Client: My target is the sulfur carrier subunit of molybdopterin synthase from Gammaproteobacteria, and my binder is a nanobody.

The target sequence is: MTITILFFAQTRERLQCSQLEWPLEQSMDVRSLIETLIAQHPHWKDILHEKLLCAVNQTLVDPLHILNAGDEVAFFPPVTGG

The starting nanobody is: QVQLQESGGGLVQPGGSLRLSCAASGFTFRYATMGWFRQAPGKEREFVAASLGIINRTNYADSVKGRFTISTDNAKNTVYLQMNSLNSGDTAVYYCAADTDFSEYYSRPEVYDYWGQGTQVTVSS

A model of the two together, with the target as the first chain:
């Protein structure tokens, strides 16, 4: 089973990637997913280590949130009302 | 092709209610930020409310908090604005807007990529 990873706004632009299908081989949290993404894309390290927010299935989560098969995982920069 | 179509405007007495609808097509609605803005004659377009689909959150201008409610129906690709306790200061053309790239500043009109044609709301005493 897989998860869908989505990147928005400046994160999407800097990574040059809007979406990935990712195999969920074992239980992992958001923090572990980020480190796995960096291991496979070392060029992304500085971008993914910046302050990013994460939402799973349209709910804001912290880095220790456990991922499940079929989750939609979104990464984006902090939101301001202006 | 992105399209936004507002409906539900009209004439209402002070203290009355209206519900505006905005039907959307041509983009992934559930992740979009949907905004309502309004413009009274001789004034600049002002922020009313936003629904941030990516995190399922809503935000309101201070002038409408407690009176207006923004909501969405993802199955119908539709955003709503329930307007209660209307007063003459609410008279304006109301616009639906969509930010499909999730820009950071939901209250700024310039971050919204697509706009409807507007629907007139008139509160008469």
């Amino acid at each position: 089973m897989t998860i869908t990873i989505l990147f928005f706004a400046q994160t999407r632009e800097r990574l040059q990637c809007s979406q990935l299908e990712w195999p969920l081989e074992q239980s992992m949290d958001v923090r572990s997913l980020i480190e796995t993404l960096i291991a496979q894309h070392p060029h992304w390290k500085d971008i993914l280590h910046e302050k990013l927010l994460c939402a799973v299935n349209q709910t804001l989560v912290d880095p220790l949130h456990i991922l499940n098969a079929g989750d939609e995982v979104a990464f984006f920069p902090p939101v301001t009302g202006g | 092709q992105v399209q936004l179509q507002e409906s539900g405007g009209g004439l209402v007495q002070p203290g009355g209610s209206l519900r505006l609808s905005c039907a959307a097509s041509g983009f992934t609605f559930r992740y979009a930020t949907m905004g309502w803005f309004r413009q009274a004659p001789g004034k600049e377009r002002e922020f009313v409310a936003a629904s941030l689909g990516i995190i399922n959150r809503t935000n309101y201008a201070d002038s409408v908090k407690g009176r207006f409610t923004i909501s969405t129906d993802n199955a119908k690709n539709t955003v709503y604005l329930q307007m209660n306790s209307l007063n003459s200061g609410d008279t304006a053309v109301y616009y639906c807007a969509a930010d499909t790239d999730f820009s950071e500043y939901y209250s700024r009109p310039e971050v919204y990529d697509y706009w409807g044609q507007g629907t007139q709301v008139t509160v008469s005493s």

What is the site like?

Consultant: The target offers a hydrophobic strand surface, including L6, F8, A74 and F76, bordered by E72, the loop from Q58 to L60, and helix residues R12 and E13. The site extends along the tail, V79 to G82. All structures and binding outcomes here come from computation, with no measurements behind them. Numbering runs sequentially along each chain and follows no antibody scheme.

Client: The first step is Y106A in the binder's CDR3, where tyrosine rests against target V79 and G81. What happens?

Consultant: Computed binding stays about level, so the starting design remains the current lead. Alanine makes no lasting contact with the target, which suggests that the ring is dispensable in this design.

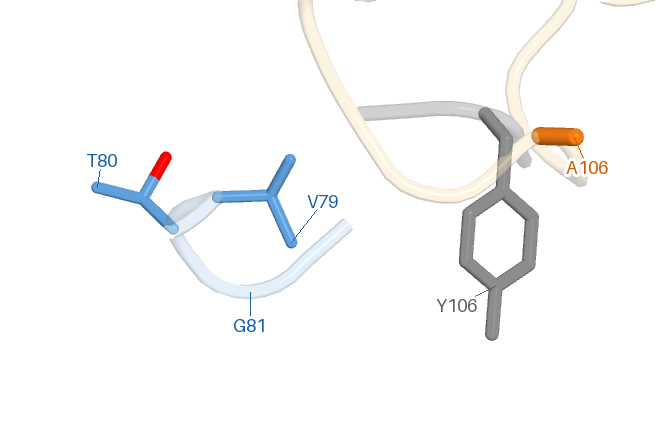
Y106A is shown with the old side chain in gray, the new one in orange, and target V79, T80 and G81 in blue. Dashes in these pictures mark polar contacts in a single prediction; the text follows the consensus of the predictions, so the two can differ.

Client: What about Y31E in CDR1? That tyrosine lies against target L6, F8 and E72 and hydrogen bonds to E72.

Consultant: Computed binding goes down sharply, and the edit is dropped. The binder cannot be placed reliably, so its new contacts are unknown. Losing the ring while bringing a negative charge toward target E72 is a plausible cause.

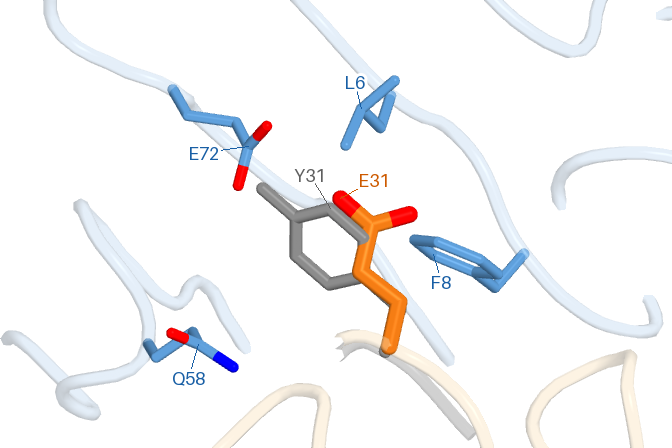
Y31E is shown with target L6, F8, Q58 and E72.

Client: In CDR2, L52 only grazes target V79. What does L52V do?

Consultant: It makes little difference to computed binding, and the current lead stands. Valine finds no steady partner, and binder Y105 loses its contact with target G82, apparently at little cost here.

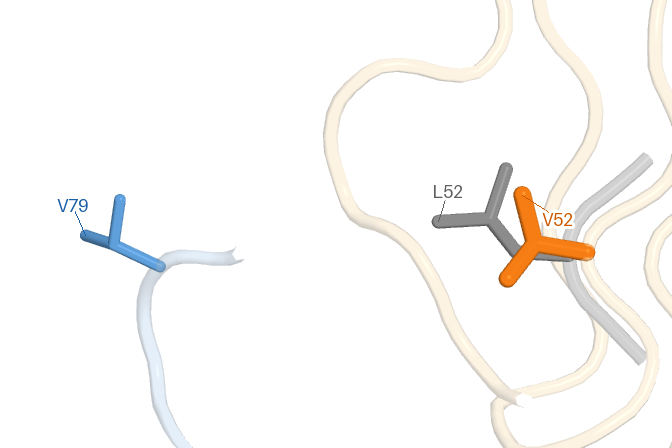
L52V is shown with target V79.

Client: Binder E104 shares a backbone-to-backbone hydrogen bond with target T80. How does E104Q fare?

Consultant: Computed binding is essentially unchanged, so glutamate stays. Glutamine brushes target Q10 and the stretch from P77 to G81. Since the original bond uses the backbone, the side chain's charge may matter little.

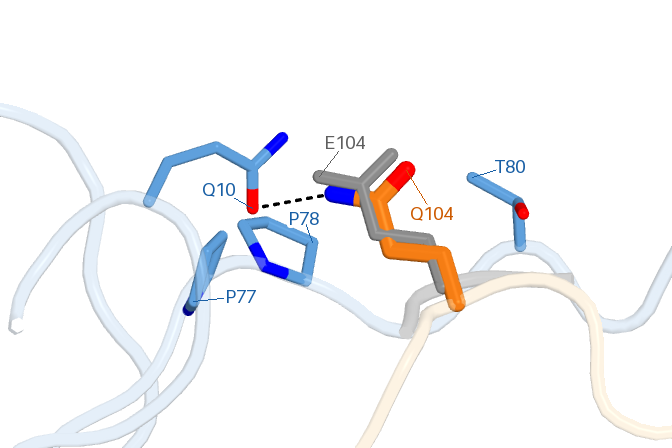
E104Q appears with target Q10, P77, P78 and T80.

Client: The next step is Y31R, replacing the tyrosine that touches target L6 and F8 and hydrogen bonds to E72.

Consultant: Computed binding goes up, and Y31R is carried forward in the current lead. Arginine keeps the contact with target L6, gives up F8, and forms a salt bridge with E72. Its long hydrocarbon stem and positive tip seem suited to a spot where a hydrophobic surface meets an acid. That also fits the result with glutamate.

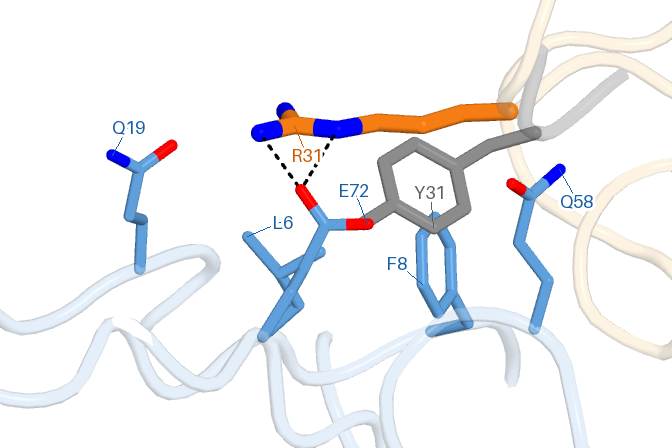
Y31R appears with target L6, F8, Q19, Q58 and E72.

Client: And F102G in CDR3? The phenylalanine sits against target F8, F76 and V79.

Consultant: That sends computed binding far down, so F102 stays. Glycine only skims target F8 and A9, and binder D101 loses a hydrogen bond to the backbone of target A9. Binder L52 gains contact with target V79, and binder Y105 and Y106 with target T80, but these apparently cannot replace a ring filling the hydrophobic patch.

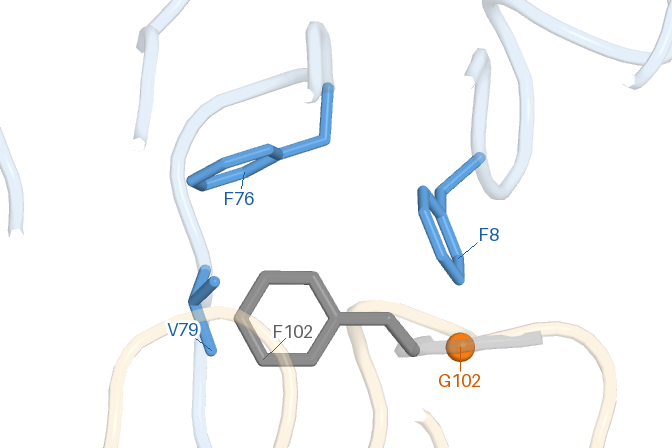
F102G is drawn with target F8, F76 and V79.

Client: Binder D101 hydrogen bonds to the backbone of target A9 through both its backbone and its side chain. It also forms a salt bridge with target R12, close to the like-charged E13. What about D101E?

Consultant: Computed binding holds roughly steady, and the edit is not kept. Glutamate retains the backbone-to-backbone bond and the salt bridge. It loses the side-chain bond to target A9 but also avoids E13, so the effects may cancel.

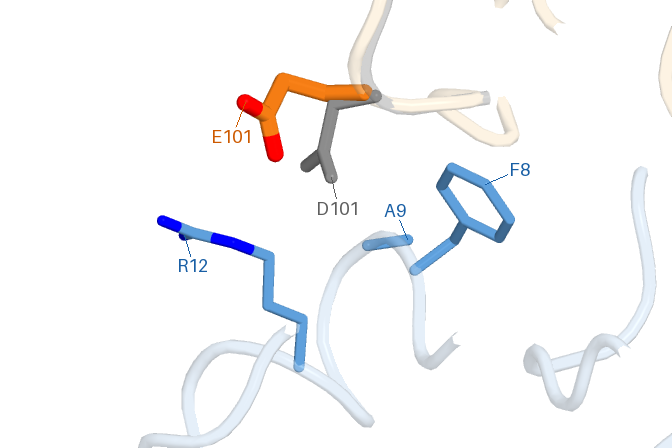
D101E is drawn with target F8, A9 and R12.

Client: What if Y106R replaces the binder tyrosine lying along target V79 and G81?

Consultant: Computed binding goes down, so the current lead keeps tyrosine. Arginine makes only glancing contact with target V79 and G82. Alanine is tolerated in the starting design, so a charge beside the nonpolar valine may matter more than the missing ring.

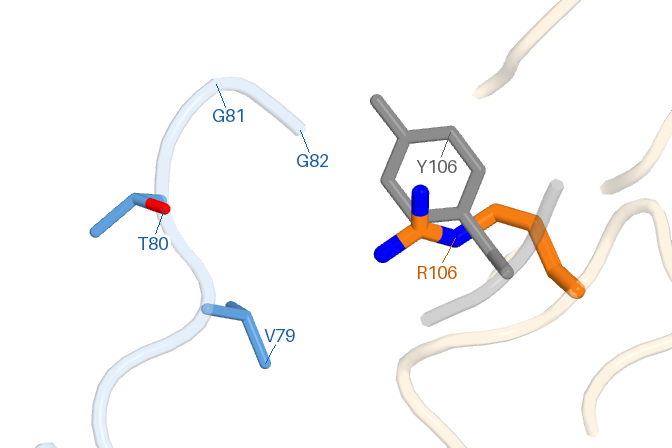
Y106R is shown with target V79, T80, G81 and G82.

Client: Now L52V is made on the current lead, which carries R31. The leucine again just brushes target V79.

Consultant: This time computed binding goes down steeply, and leucine stays. Valine again has no stable target contact, so the contacts do not explain the difference. An edit that is neutral in one design need not be neutral in a close relative.

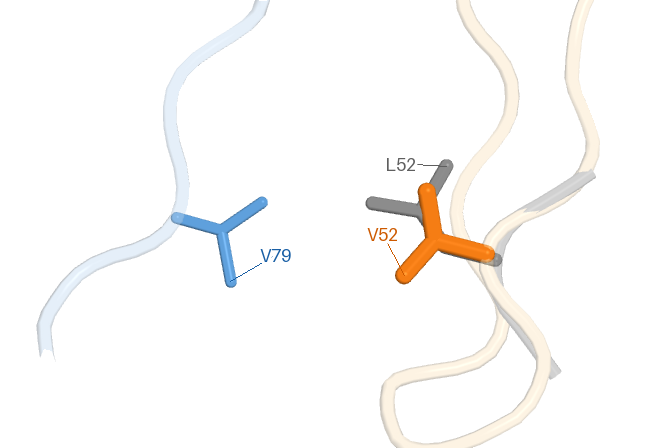
L52V is drawn with target V79.

Client: In CDR3, R108 hydrogen bonds to the backbone of target G82. What follows from R108A?

Consultant: Computed binding falls, and the edit is set aside. Alanine has no persistent contact with the target, probably because it lacks both the reach and the side-chain donors to hold the end of the tail.

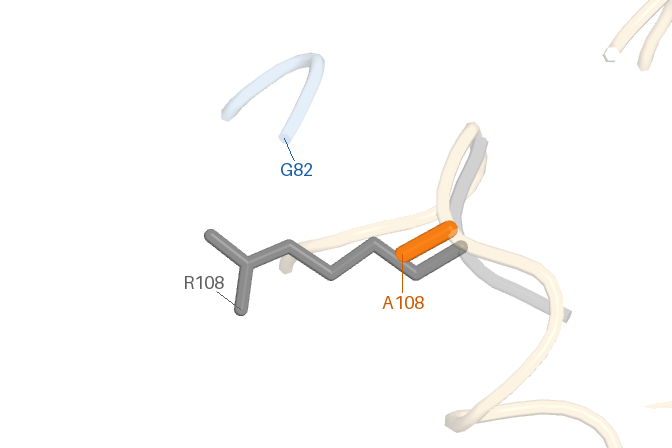
R108A is shown with target G82.

Client: How about R31F? The binder's arginine touches target L6 and pairs with E72.

Consultant: With phenylalanine, computed binding goes down, so R31 remains. The ring lies against target L6, F8 and E72, and binder Y106 gains contact with target T80, but the salt bridge is gone. Charge pairing appears to be worth more here than added packing.

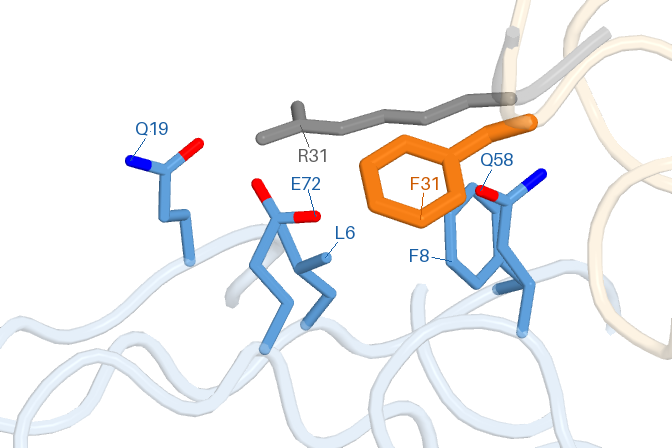
R31F appears with target L6, F8, Q19, Q58 and E72.

Client: The next step is Y106E, at the tyrosine that contacts target V79 and G81.

Consultant: Computed binding goes down a long way, and tyrosine is retained. Glutamate holds no steady contact, and binder F102 loses its packing against target V79. Both charges tried here seem unwelcome, and the negative one may also unsettle the neighbouring hydrophobic contact.

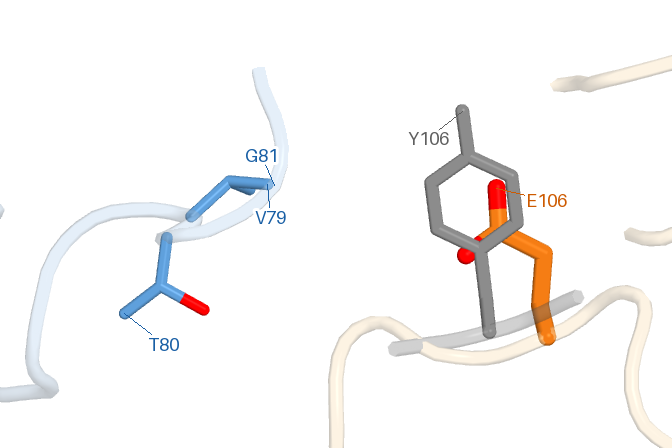
Y106E appears with target V79, T80 and G81.

Client: In CDR1, R30 forms a salt bridge with target E72, and its backbone hydrogen bonds to target Q58. What does R30P do?

Consultant: It brings computed binding down sharply and is discarded. Proline preserves the backbone bond to target Q58 but cannot pair with E72. The lost salt bridge is the likely cause, though proline could also constrain the loop unfavorably.

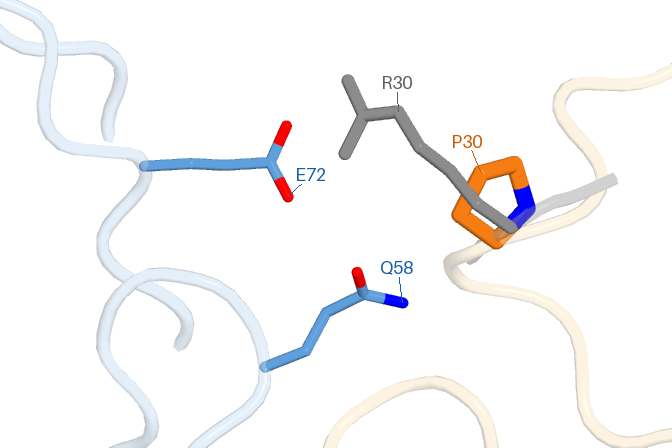
R30P is drawn with target Q58 and E72.

Client: And R108T, at the binder arginine that bonds to the backbone of target G82?

Consultant: Computed binding goes down, leaving the current lead as it is. Threonine makes no lasting target contact, and binder D101 loses its side-chain bond to target A9. Taken with alanine, this suggests that a short side chain cannot do the job even if it is polar.

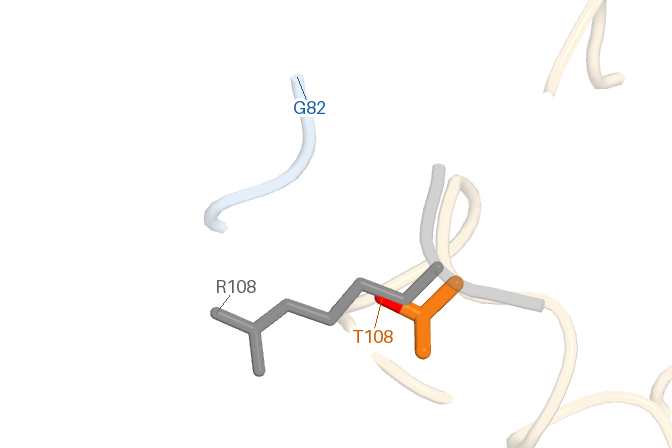
R108T is drawn with target G82.

Client: In CDR2, I55 rests on target L60 and F76. How does I55Y fare?

Consultant: Computed binding drops, so isoleucine stays. Tyrosine keeps both contacts and adds target V79. Binder L52 also gains contact with target V79, binder Y105 meets target T80, and binder N56 bonds to the backbone of target Q58. However, binder D101 loses its side-chain bond to target A9. The extra contacts do not account for the outcome, though the larger ring may shift the overall fit.

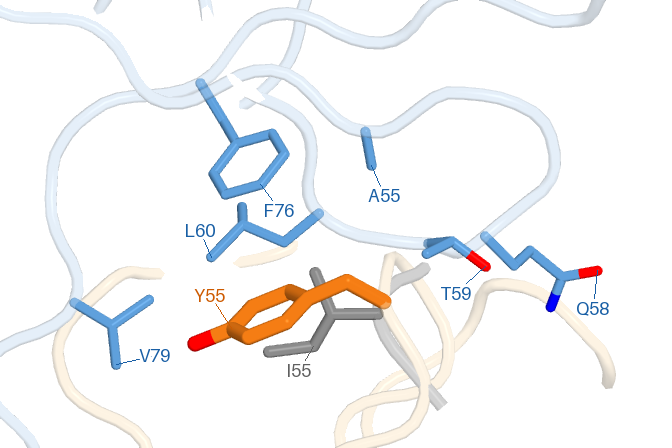
I55Y is shown with target A55, Q58, T59, L60, F76 and V79.

Client: Also in CDR2, G53 hydrogen bonds through its backbone to target Q58. What does G53H do?

Consultant: Computed binding goes up by a wide margin, and G53H joins Y31R in the current lead. Histidine keeps the same backbone bond and adds no target contact of its own. Elsewhere, binder R31 gains a hydrogen bond to target Q19, and binder D101 settles against target R12. Replacing a flexible glycine may steady the loop or reseat the binder, but the local contacts alone do not explain the gain.

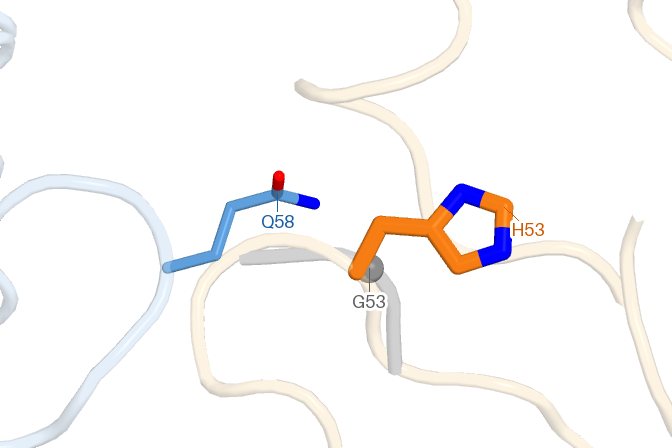
G53H is shown with target Q58.

Client: Binder R31 now lies against target L6 and E72, with a salt bridge to E72 and a hydrogen bond to Q19. What about R31S?

Consultant: Computed binding goes down heavily, and the edit is dropped. Serine merely grazes target F8. Binder I54 also loses contact with target A74, and binder D101 stops packing against target R12. Being short and uncharged, serine probably cannot replace any of arginine's interactions.

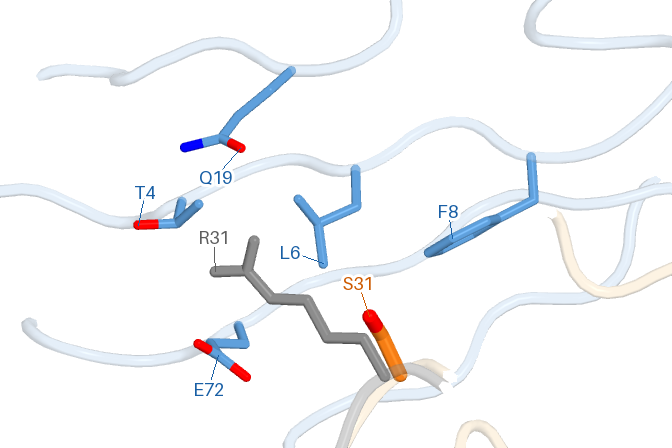
R31S appears with target T4, L6, F8, Q19 and E72.

Client: And R31L, replacing that same arginine at target L6, Q19 and E72?

Consultant: Here too computed binding goes far down, so arginine is kept. Leucine retains only target L6, and the same packing by binder I54 and D101 is lost. Hydrophobic contact alone appears insufficient without a tip that engages target E72 and Q19.

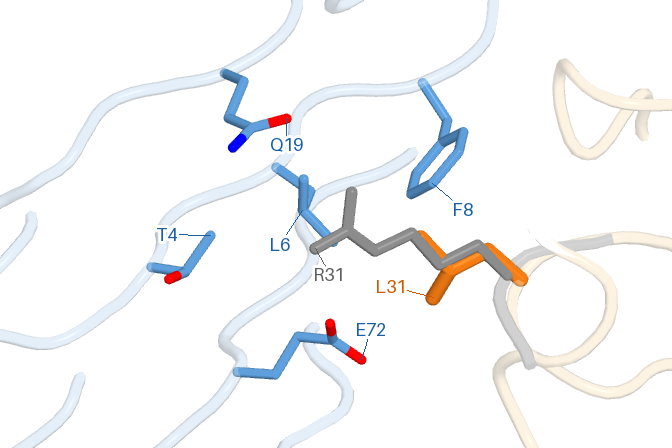
R31L is drawn with target T4, L6, F8, Q19 and E72.

Client: What happens with D101H? The binder's aspartate bonds to the backbone of target A9, lies against R12 in a salt bridge, and sits near E13.

Consultant: Computed binding goes down, and aspartate stays. Histidine keeps the backbone-to-backbone bond with target A9, touches R12 and hydrogen bonds to it. It lacks the salt bridge and the side-chain bond to A9. Glutamate gives up that same bond with little effect, so the negative charge is probably what matters.

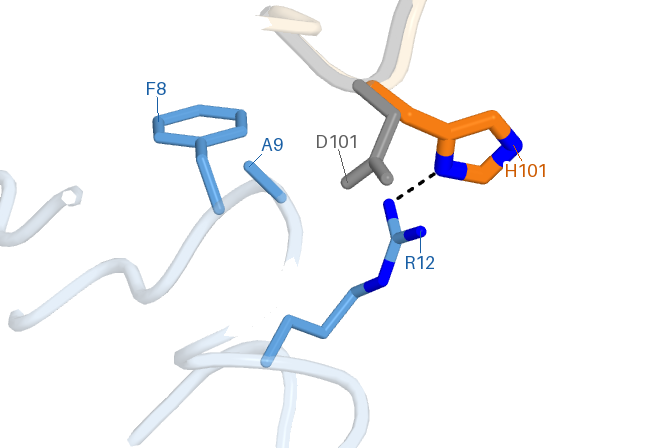
D101H is shown with target F8, A9 and R12.

Client: Which design comes out best overall?

Consultant: The one carrying Y31R and G53H. Its computed binding is far above that of the starting design, and its interface is predicted with confidence.

Its sequence is: QVQLQESGGGLVQPGGSLRLSCAASGFTFRRATMGWFRQAPGKEREFVAASLHIINRTNYADSVKGRFTISTDNAKNTVYLQMNSLNSGDTAVYYCAADTDFSEYYSRPEVYDYWGQGTQVTVSS

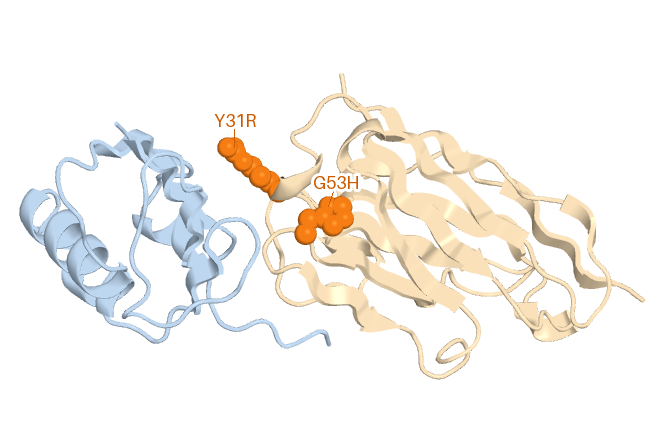
The whole final complex is shown with the target in pale blue, the binder in pale orange, and the side chains from Y31R and G53H as orange spheres.

Client: So what does this target want from a binder?

Consultant: The predictions favor a hydrophobic centre with matched charges around it. Binder F102 supplies an aromatic ring against target F8, F76 and V79, while binder I54 and I55 cover the adjoining surface, including target A74 and L60. Arginines at binder positions 30 and 31 pair with target E72, and the one at 31 also reaches L6 and Q19. An acid at binder position 101, either aspartate or glutamate, suits target R12.

They also favor histidine over glycine at binder position 53 and, with R31 present, leucine over valine at 52, though the reasons are uncertain. The target's tail is held by backbone hydrogen bonds from binder E104 and S107 and by the long side chain of R108.

On the binder, the predictions argue against an acid at 31, or trading its arginine for a small or purely hydrophobic residue. They likewise disfavor proline at 30, tyrosine at 55, histidine at 101, glycine at 102, either charge at 106, and a short side chain at 108.